# Mutations at the interface of a minibinder with a Pectinatus DUF3783 protein

## The starting complex

The starting design was a 67-residue, three-helix minibinder set against a DUF3783 domain-containing protein from Pectinatus. All structures and binding effects described here were predicted by computation, and none was measured in a laboratory.

Target sequence: MDKRKEEKILLYNFSDEEYLNQISGIFKALRIQVVILKPEDYCQKIGYLLKLPGFSVVERDEDKDFDFNHEVLVFYNIKNKRLDEVLKKLRNADIEIIYKAVVTPLNRFWSLERLCLSIQKEHGYILEQKSKNE

Starting binder sequence: SEEEARVRAFFADLLGSESYPLTSSELQPEAQRDFVDGVAAIARRLGLRDEARARRFARSLLRELLQ

The predicted pose of the binder on its target:
């Protein structure tokens, strides 16, 4: 059995429990594993948070904190057709999570913090290009 | 060597062959350094204990991914 067939979504920075439960329910209904991340997980590698083989826990700097004021979804092993279905279900439920990423061969070695900041930078660039073209 | 072949097989299984979109952020030096550091650390734990060998393996793997 190929364990890489396990679809996963990481949910980070959801402070509203009811909203979190609603979103989690949508993913669970699609038989996708939901992984709820804790605030202190910012320093961990994406591959560690996904429980991929070989990744070790990273020791947290207790003097550091990461304040990222956006909900984040991270998609693992969800093929394009399947991902389109997930996004459609979210849209149909009037759920708009702007900060989304797909796990890649490279970014699974990034910390969650780096991934979040990368999404934020790319989102800002996209909005800037749209305003120039319009 | 048998050690390098085993480590290569581990990463082939871990990373798979699926195409994923790579962003400009992933091509930045610091993102590539994080990849090399992470792969080298795993390679050392799997038996490529020499730091230079582990890092050369990691950079080789990175080049393959970027092609």
């Amino acid at each position: 059995m190929d364990k890489r067939k396990e679809e996963k979504i990481l949910l980070y920075n959801f402070s509203d429990e009811e909203y979190l439960n609603q979103i989690s329910g949508i993913f669970k209904a699609l038989r996708i594993q939901v992984v709820i991340l804790k605030p202190e997980d910012y320093c961990q590698k994406i591959g560690y948070l996904l429980k991929l083989p070989g990744f070790s826990v990273v020791e947290r700097d207790e003097d550091k904190d990461f304040d990222f004021n956006h909900e984040v979804l991270v998609f693992y092993n969800i093929k394009n057709k399947r991902l389109d279905e997930v996004l459609k279900k979210l849209r149909n439920a009037d759920i708009e999570i702007i900060y989304k990423a797909v796990v890649t061969p490279l970014n699974r070695f990034w910390s969650l913090e780096r991934l979040c900041l990368s999404i934020q930078k790319e989102h800002g660039y996209i909005l800037e290009q749209k305003s120039k073209n319009e | 060597s048998e050690e390098e072949a085993r480590v290569r097989a581990f990463f082939a299984d871990l990373l798979g062959s699926e195409s994923y979109p790579l962003t400009s952020s992933e091509l930045q030096p610091e993102a590539q350094r994080d990849f090399v550091d992470g792969v080298a650390a795993i390679a050392r734990r799997l038996g490529l204990r020499d730091e230079a060998r582990a890092r050369r393996f990691a950079r080789s793997l990175l080049r393959e991914l970027l092609q």

The binder lay across the target segment from T104 to W110. Its first helix placed F10 and L14 against target P53, and L15 against target P105 and R108. The following loop reached target K79, T104, L106, S118 and E122. The second helix covered target L106, F109 and W110 with A31, F35 and V39, and met target G54 through I42 and R45. The third helix touched target P105 through L65.

Each mutant was compared with the best design up to that point, termed the parent.

## The binder loop and its flanking helices

The mutation E26->V replaced a loop glutamate that hydrogen-bonded to target T104 and lay against T104, L106 and W110. Predicted binding was weaker, and the parent was retained. Valine touched only target L106, a residue with which binder L22 lost contact. The loss of the hydrogen bond, which a valine side chain cannot form, probably contributed.

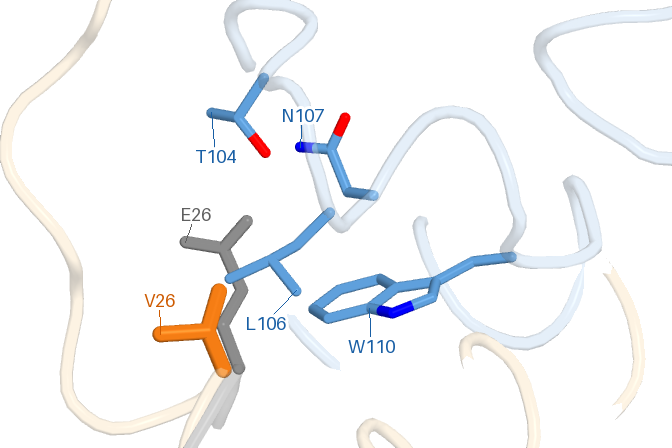
Close-up of E26->V with target T104, L106, N107 and W110, showing the old side chain in gray, the new one in orange and target residues in blue. The close-ups each come from a single predicted structure, whose polar contacts are dashed; only those that persist from model to model count as bonds in the text.

In the first helix, D13->E lengthened a residue that had a backbone hydrogen bond to target R4. The predicted effect was neutral, so D13 stayed. Glutamate found no stable partner, while binder S25 gained a hydrogen bond to target E122. The bond to R4 was either of little value or offset by this gain.

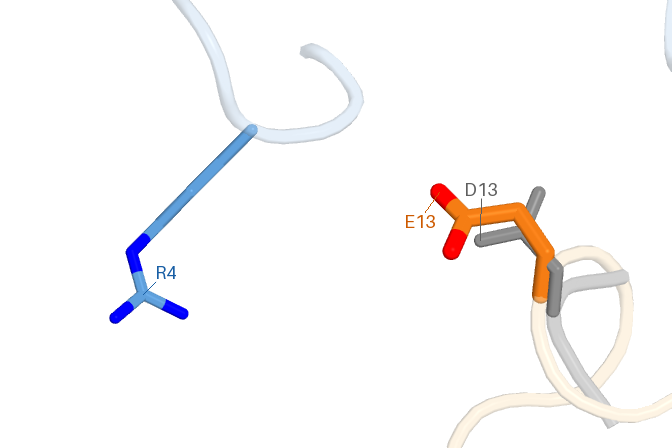
The D13->E mutation beside target R4.

Binder T23, which touched target E122 and hydrogen-bonded to it, was changed in the mutant T23->H. The modelled interface neither improved nor deteriorated, and the mutation was not kept. Histidine still rested against E122 but made no hydrogen bond, suggesting that this bond was dispensable.

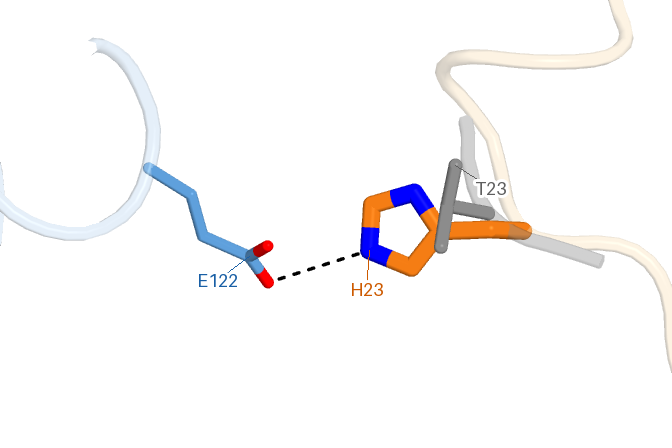
The T23->H mutation beside target E122.

In the second helix, I42->L altered the side chain lying over target G54. This mutant was a far poorer predicted binder and was discarded. Leucine still touched G54, and the only contact lost was between binder E30 and target R114, which hardly accounts for so large an effect. Because glycine leaves its backbone exposed, the fit there may have depended on exactly where the opposing side chain branched.

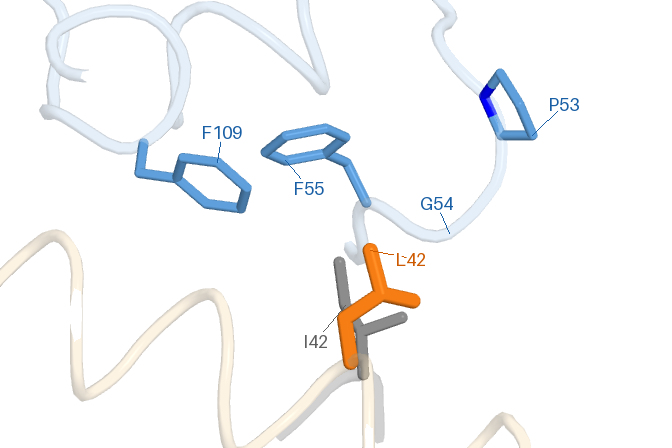
Close-up of I42->L with target P53, G54, F55 and F109.

The loop mutation E18->D shortened the acid that formed a salt bridge with target K79. Predicted binding was essentially unchanged, and E18 was retained. Aspartate preserved the bridge, and binder E30 gained one with target R114. A flexible lysine could presumably reach a carboxylate at either length.

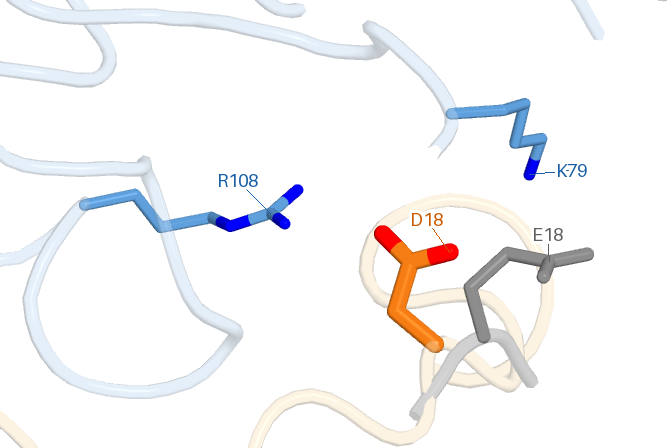
The E18->D mutation with target K79 and R108.

With E26->Y, an aromatic ring replaced the glutamate that bonded to target T104 and touched L106 and W110. The change was computed to be unfavorable and was dropped. Tyrosine kept the hydrogen bond and the contacts with T104 and L106, but not with W110. Along the binder loop, E18 lost its bridge to target K79, L22 its contact with target L106, and S25 its bond to target S118. A hydrogen bond to T104 was apparently insufficient when it came from a bulky, uncharged residue that disturbed its neighbors.

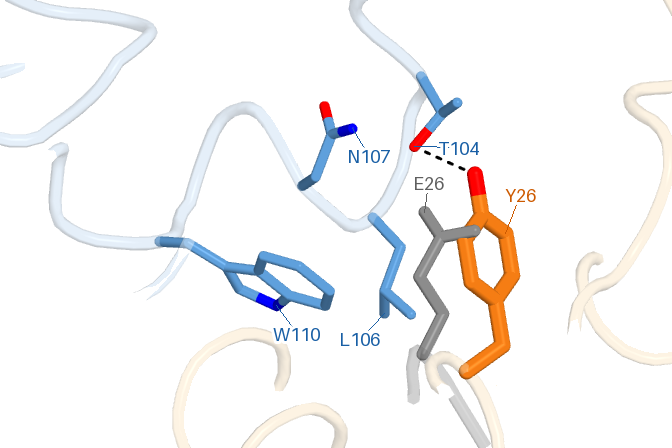
Close-up of E26->Y with target T104, L106, N107 and W110.

## The surfaces around target P53, L106 and W110

The mutation F10->L removed the first-helix ring that rested on target P53. The modelled interface deteriorated, so F10 was kept. Leucine still reached P53, but binder L14 lost its contacts with target L52 and P53 and its backbone hydrogen bond to R108. Binder F11 and I42 came against target F109 instead. Aromatic rings stack well on proline, and this one may have held the helix in a position that suited L14.

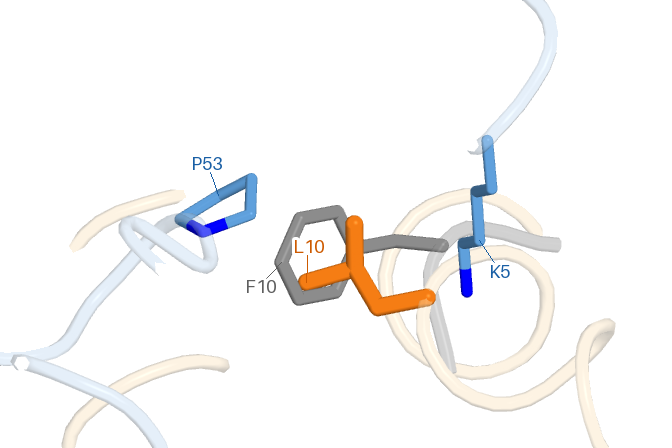
The F10->L mutation with target K5 and P53, the old binder superimposed on the new pose.

In E26->D, the glutamate that bonded to target T104 and lay against L106 and W110 was shortened by a methylene group. Predicted binding was stronger, and this mutant became the parent. Aspartate gave up W110 but held the hydrogen bond and the contacts with T104 and L106. Binder Y20 left target P105 for I78, touching it and hydrogen-bonding to its backbone, while binder E18 exchanged its bridge to target K79 for contact with P105.

Valine, tyrosine and aspartate had all lost W110, so that loss did not separate their outcomes. More plausibly, a compact acid satisfied T104 while letting the loop settle better against the target.

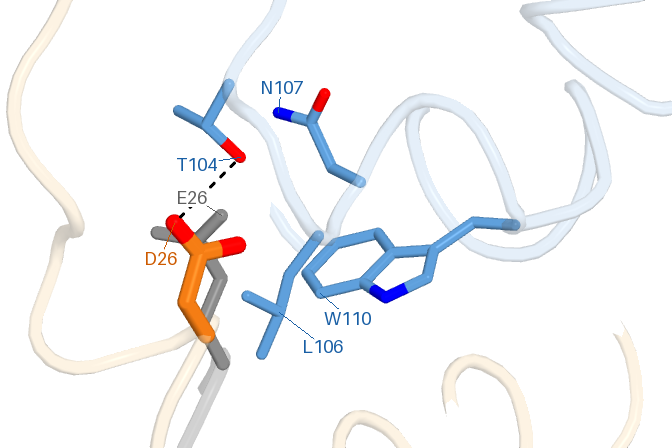
Close-up of E26->D with target T104, L106, N107 and W110.

In the new parent, L62 of the third helix touched target L106, and L62->T made it smaller and more polar. The predicted effect was negative, and leucine remained. Threonine had no persistent target contact, and a new contact between binder I42 and target F109 did not compensate. The longer nonpolar side chain probably helped to bury L106.

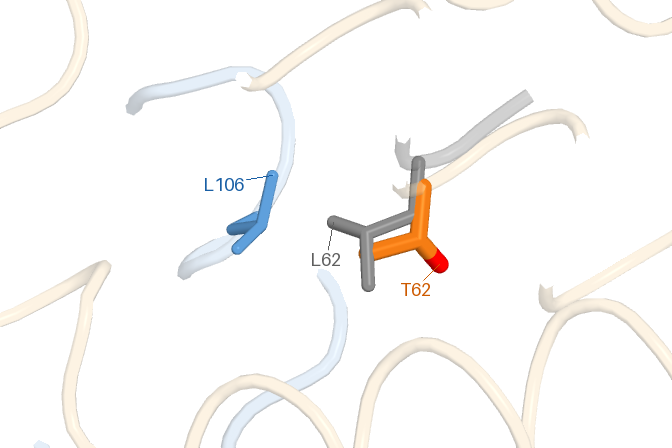
The L62->T mutation beside target L106.

The mutation A31->S added a hydroxyl to the second-helix residue that sat against target W110. The modelled interface improved, and the design carrying both D26 and S31 became the parent. Serine stayed against W110 and also hydrogen-bonded to it, although binder S25 lost its bond to target S118. Tryptophan offers a ring NH on an otherwise nonpolar side chain, and the gain likely came from supplying a polar partner small enough to preserve the fit.

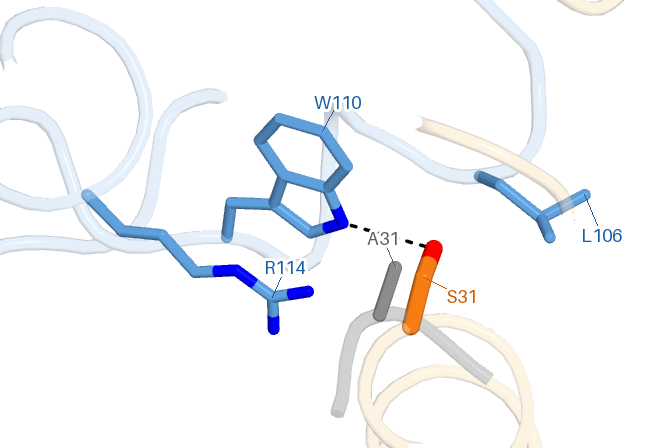
Close-up of A31->S with target L106, W110 and R114.

## The margins near target R108, R114 and E122

Binder L15, which lay against target P105 and R108, was enlarged by L15->F. The mutant was about as good a predicted binder as the parent and was not adopted. Phenylalanine kept both partners, binder F35 gained contact with target P105, and binder S25 recovered its bond to target S118. The site seemed to accept either hydrophobic residue, with no evident benefit from the added contacts.

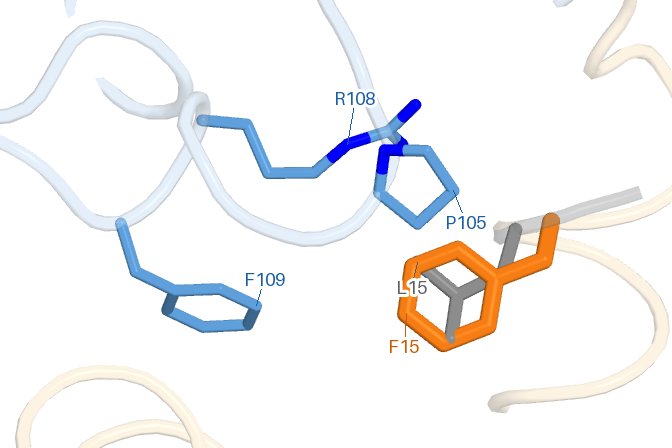
The L15->F mutation with target P105, R108 and F109.

The loop mutation S25->A removed the hydroxyl from a serine that, in this parent, hydrogen-bonded to target E122. It was computed to be neutral, leaving the parent in place. Alanine touched target W110 instead, so a small nonpolar contact may have made up for the polar one.

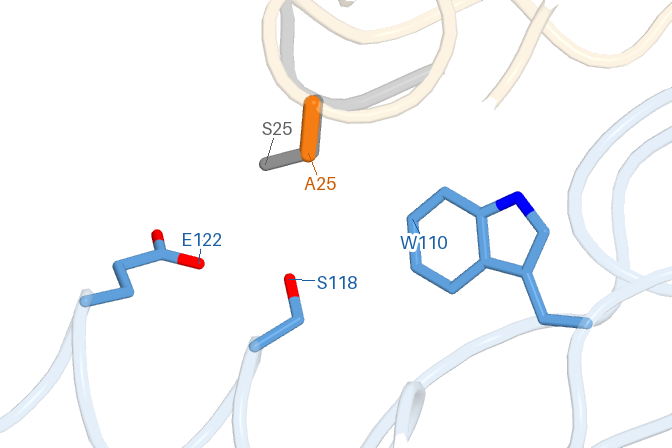
Close-up of S25->A with target W110, S118 and E122.

At the end of the first helix, S17->E introduced a charge where serine only grazed target Y76 and N77. Predicted binding stayed about level, and S17 was retained. Despite the basic target residues in the vicinity, glutamate formed no lasting contact and probably remained exposed to solvent.

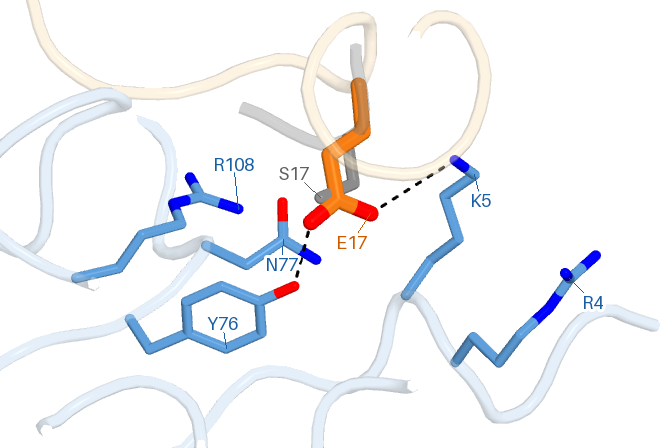
The S17->E mutation with target R4, K5, Y76, N77 and R108.

The mutation D34->A removed the second-helix carboxylate that paired with target R114. The modelled interface was no better or worse, and the change was not carried forward. Alanine made only glancing contact with target F109 and W110. The salt bridge may have contributed little, as is common for surface charges that water solvates well.

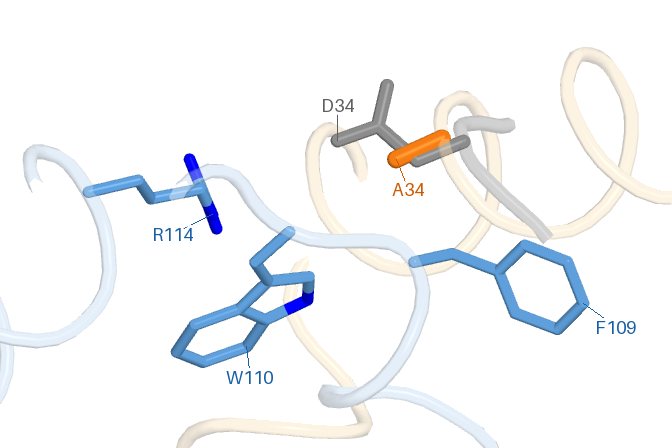
Close-up of D34->A with target F109, W110 and R114.

The mutation E18->D recurred in the D26/S31 parent, where binder E18 now touched target T104 and formed a salt bridge with R108. Its predicted effect was negligible, and glutamate stayed. Aspartate kept the bridge and lost the T104 contact. In both backgrounds, the length of this acid appeared to matter little.

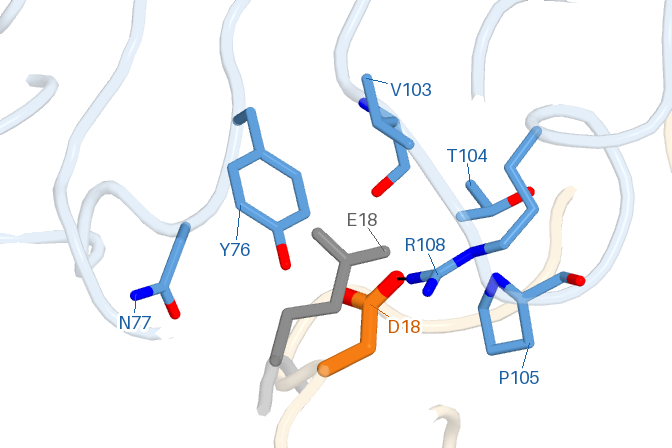
The E18->D mutation with target Y76, N77, V103, T104, P105 and R108.

With S25->V, a branched nonpolar residue replaced the serine bonded to target E122. There was no appreciable change in predicted binding, and the parent was kept. Like alanine, valine traded the hydrogen bond for contact with target W110, consistent with a position tolerant of small side chains of either polarity.

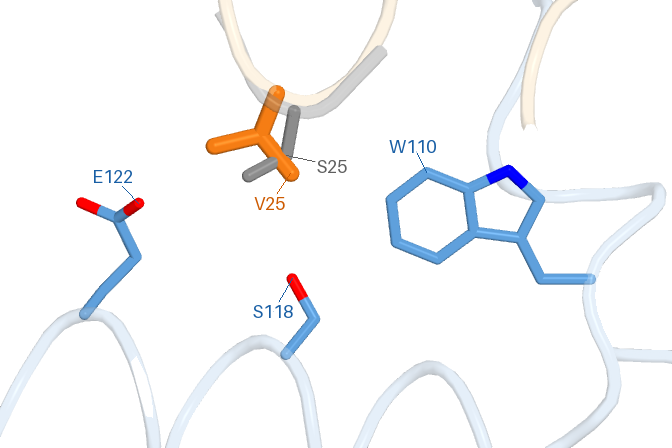
Close-up of S25->V with target W110, S118 and E122.

## The interface as a whole

The best design carried E26->D/A31->S and was a far better predicted binder than the starting design. Its interface was modelled with confidence, and each mutation had been computed to be favorable at the step that introduced it.

Final binder sequence: SEEEARVRAFFADLLGSESYPLTSSDLQPESQRDFVDGVAAIARRLGLRDEARARRFARSLLRELLQ

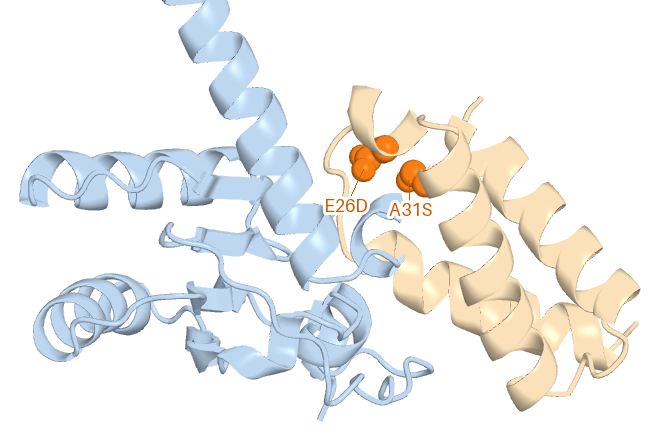
The whole final complex, with the target in pale blue, the binder in pale orange and the side chains changed by E26->D/A31->S as orange spheres.

The predictions favored a binder that combined nonpolar cover of the target's T104 to W110 segment with small, well-placed polar groups. The preferred polar residues were aspartate at binder position 26, bonded to target T104, and serine at 31, bonded to target W110. Among nonpolar residues, the predictions favored phenylalanine at 10 against target P53, leucine at 62 against target L106 and, most markedly, isoleucine at 42 over target G54. Binder L14, Y20, L22, E30, F35, V39 and R45 also lined the interface, but their preferences were not tested.

The changes to avoid were valine or tyrosine at binder position 26, leucine at 10 or 42, and threonine at 62. Positions 13, 15, 17, 18, 23, 25 and 34 tolerated the substitutions tried without benefit. Overall, predicted binding appeared to depend more on hydrophobic shape and compact partners for target T104 and W110 than on the outlying polar contacts with target R4, R114 and E122.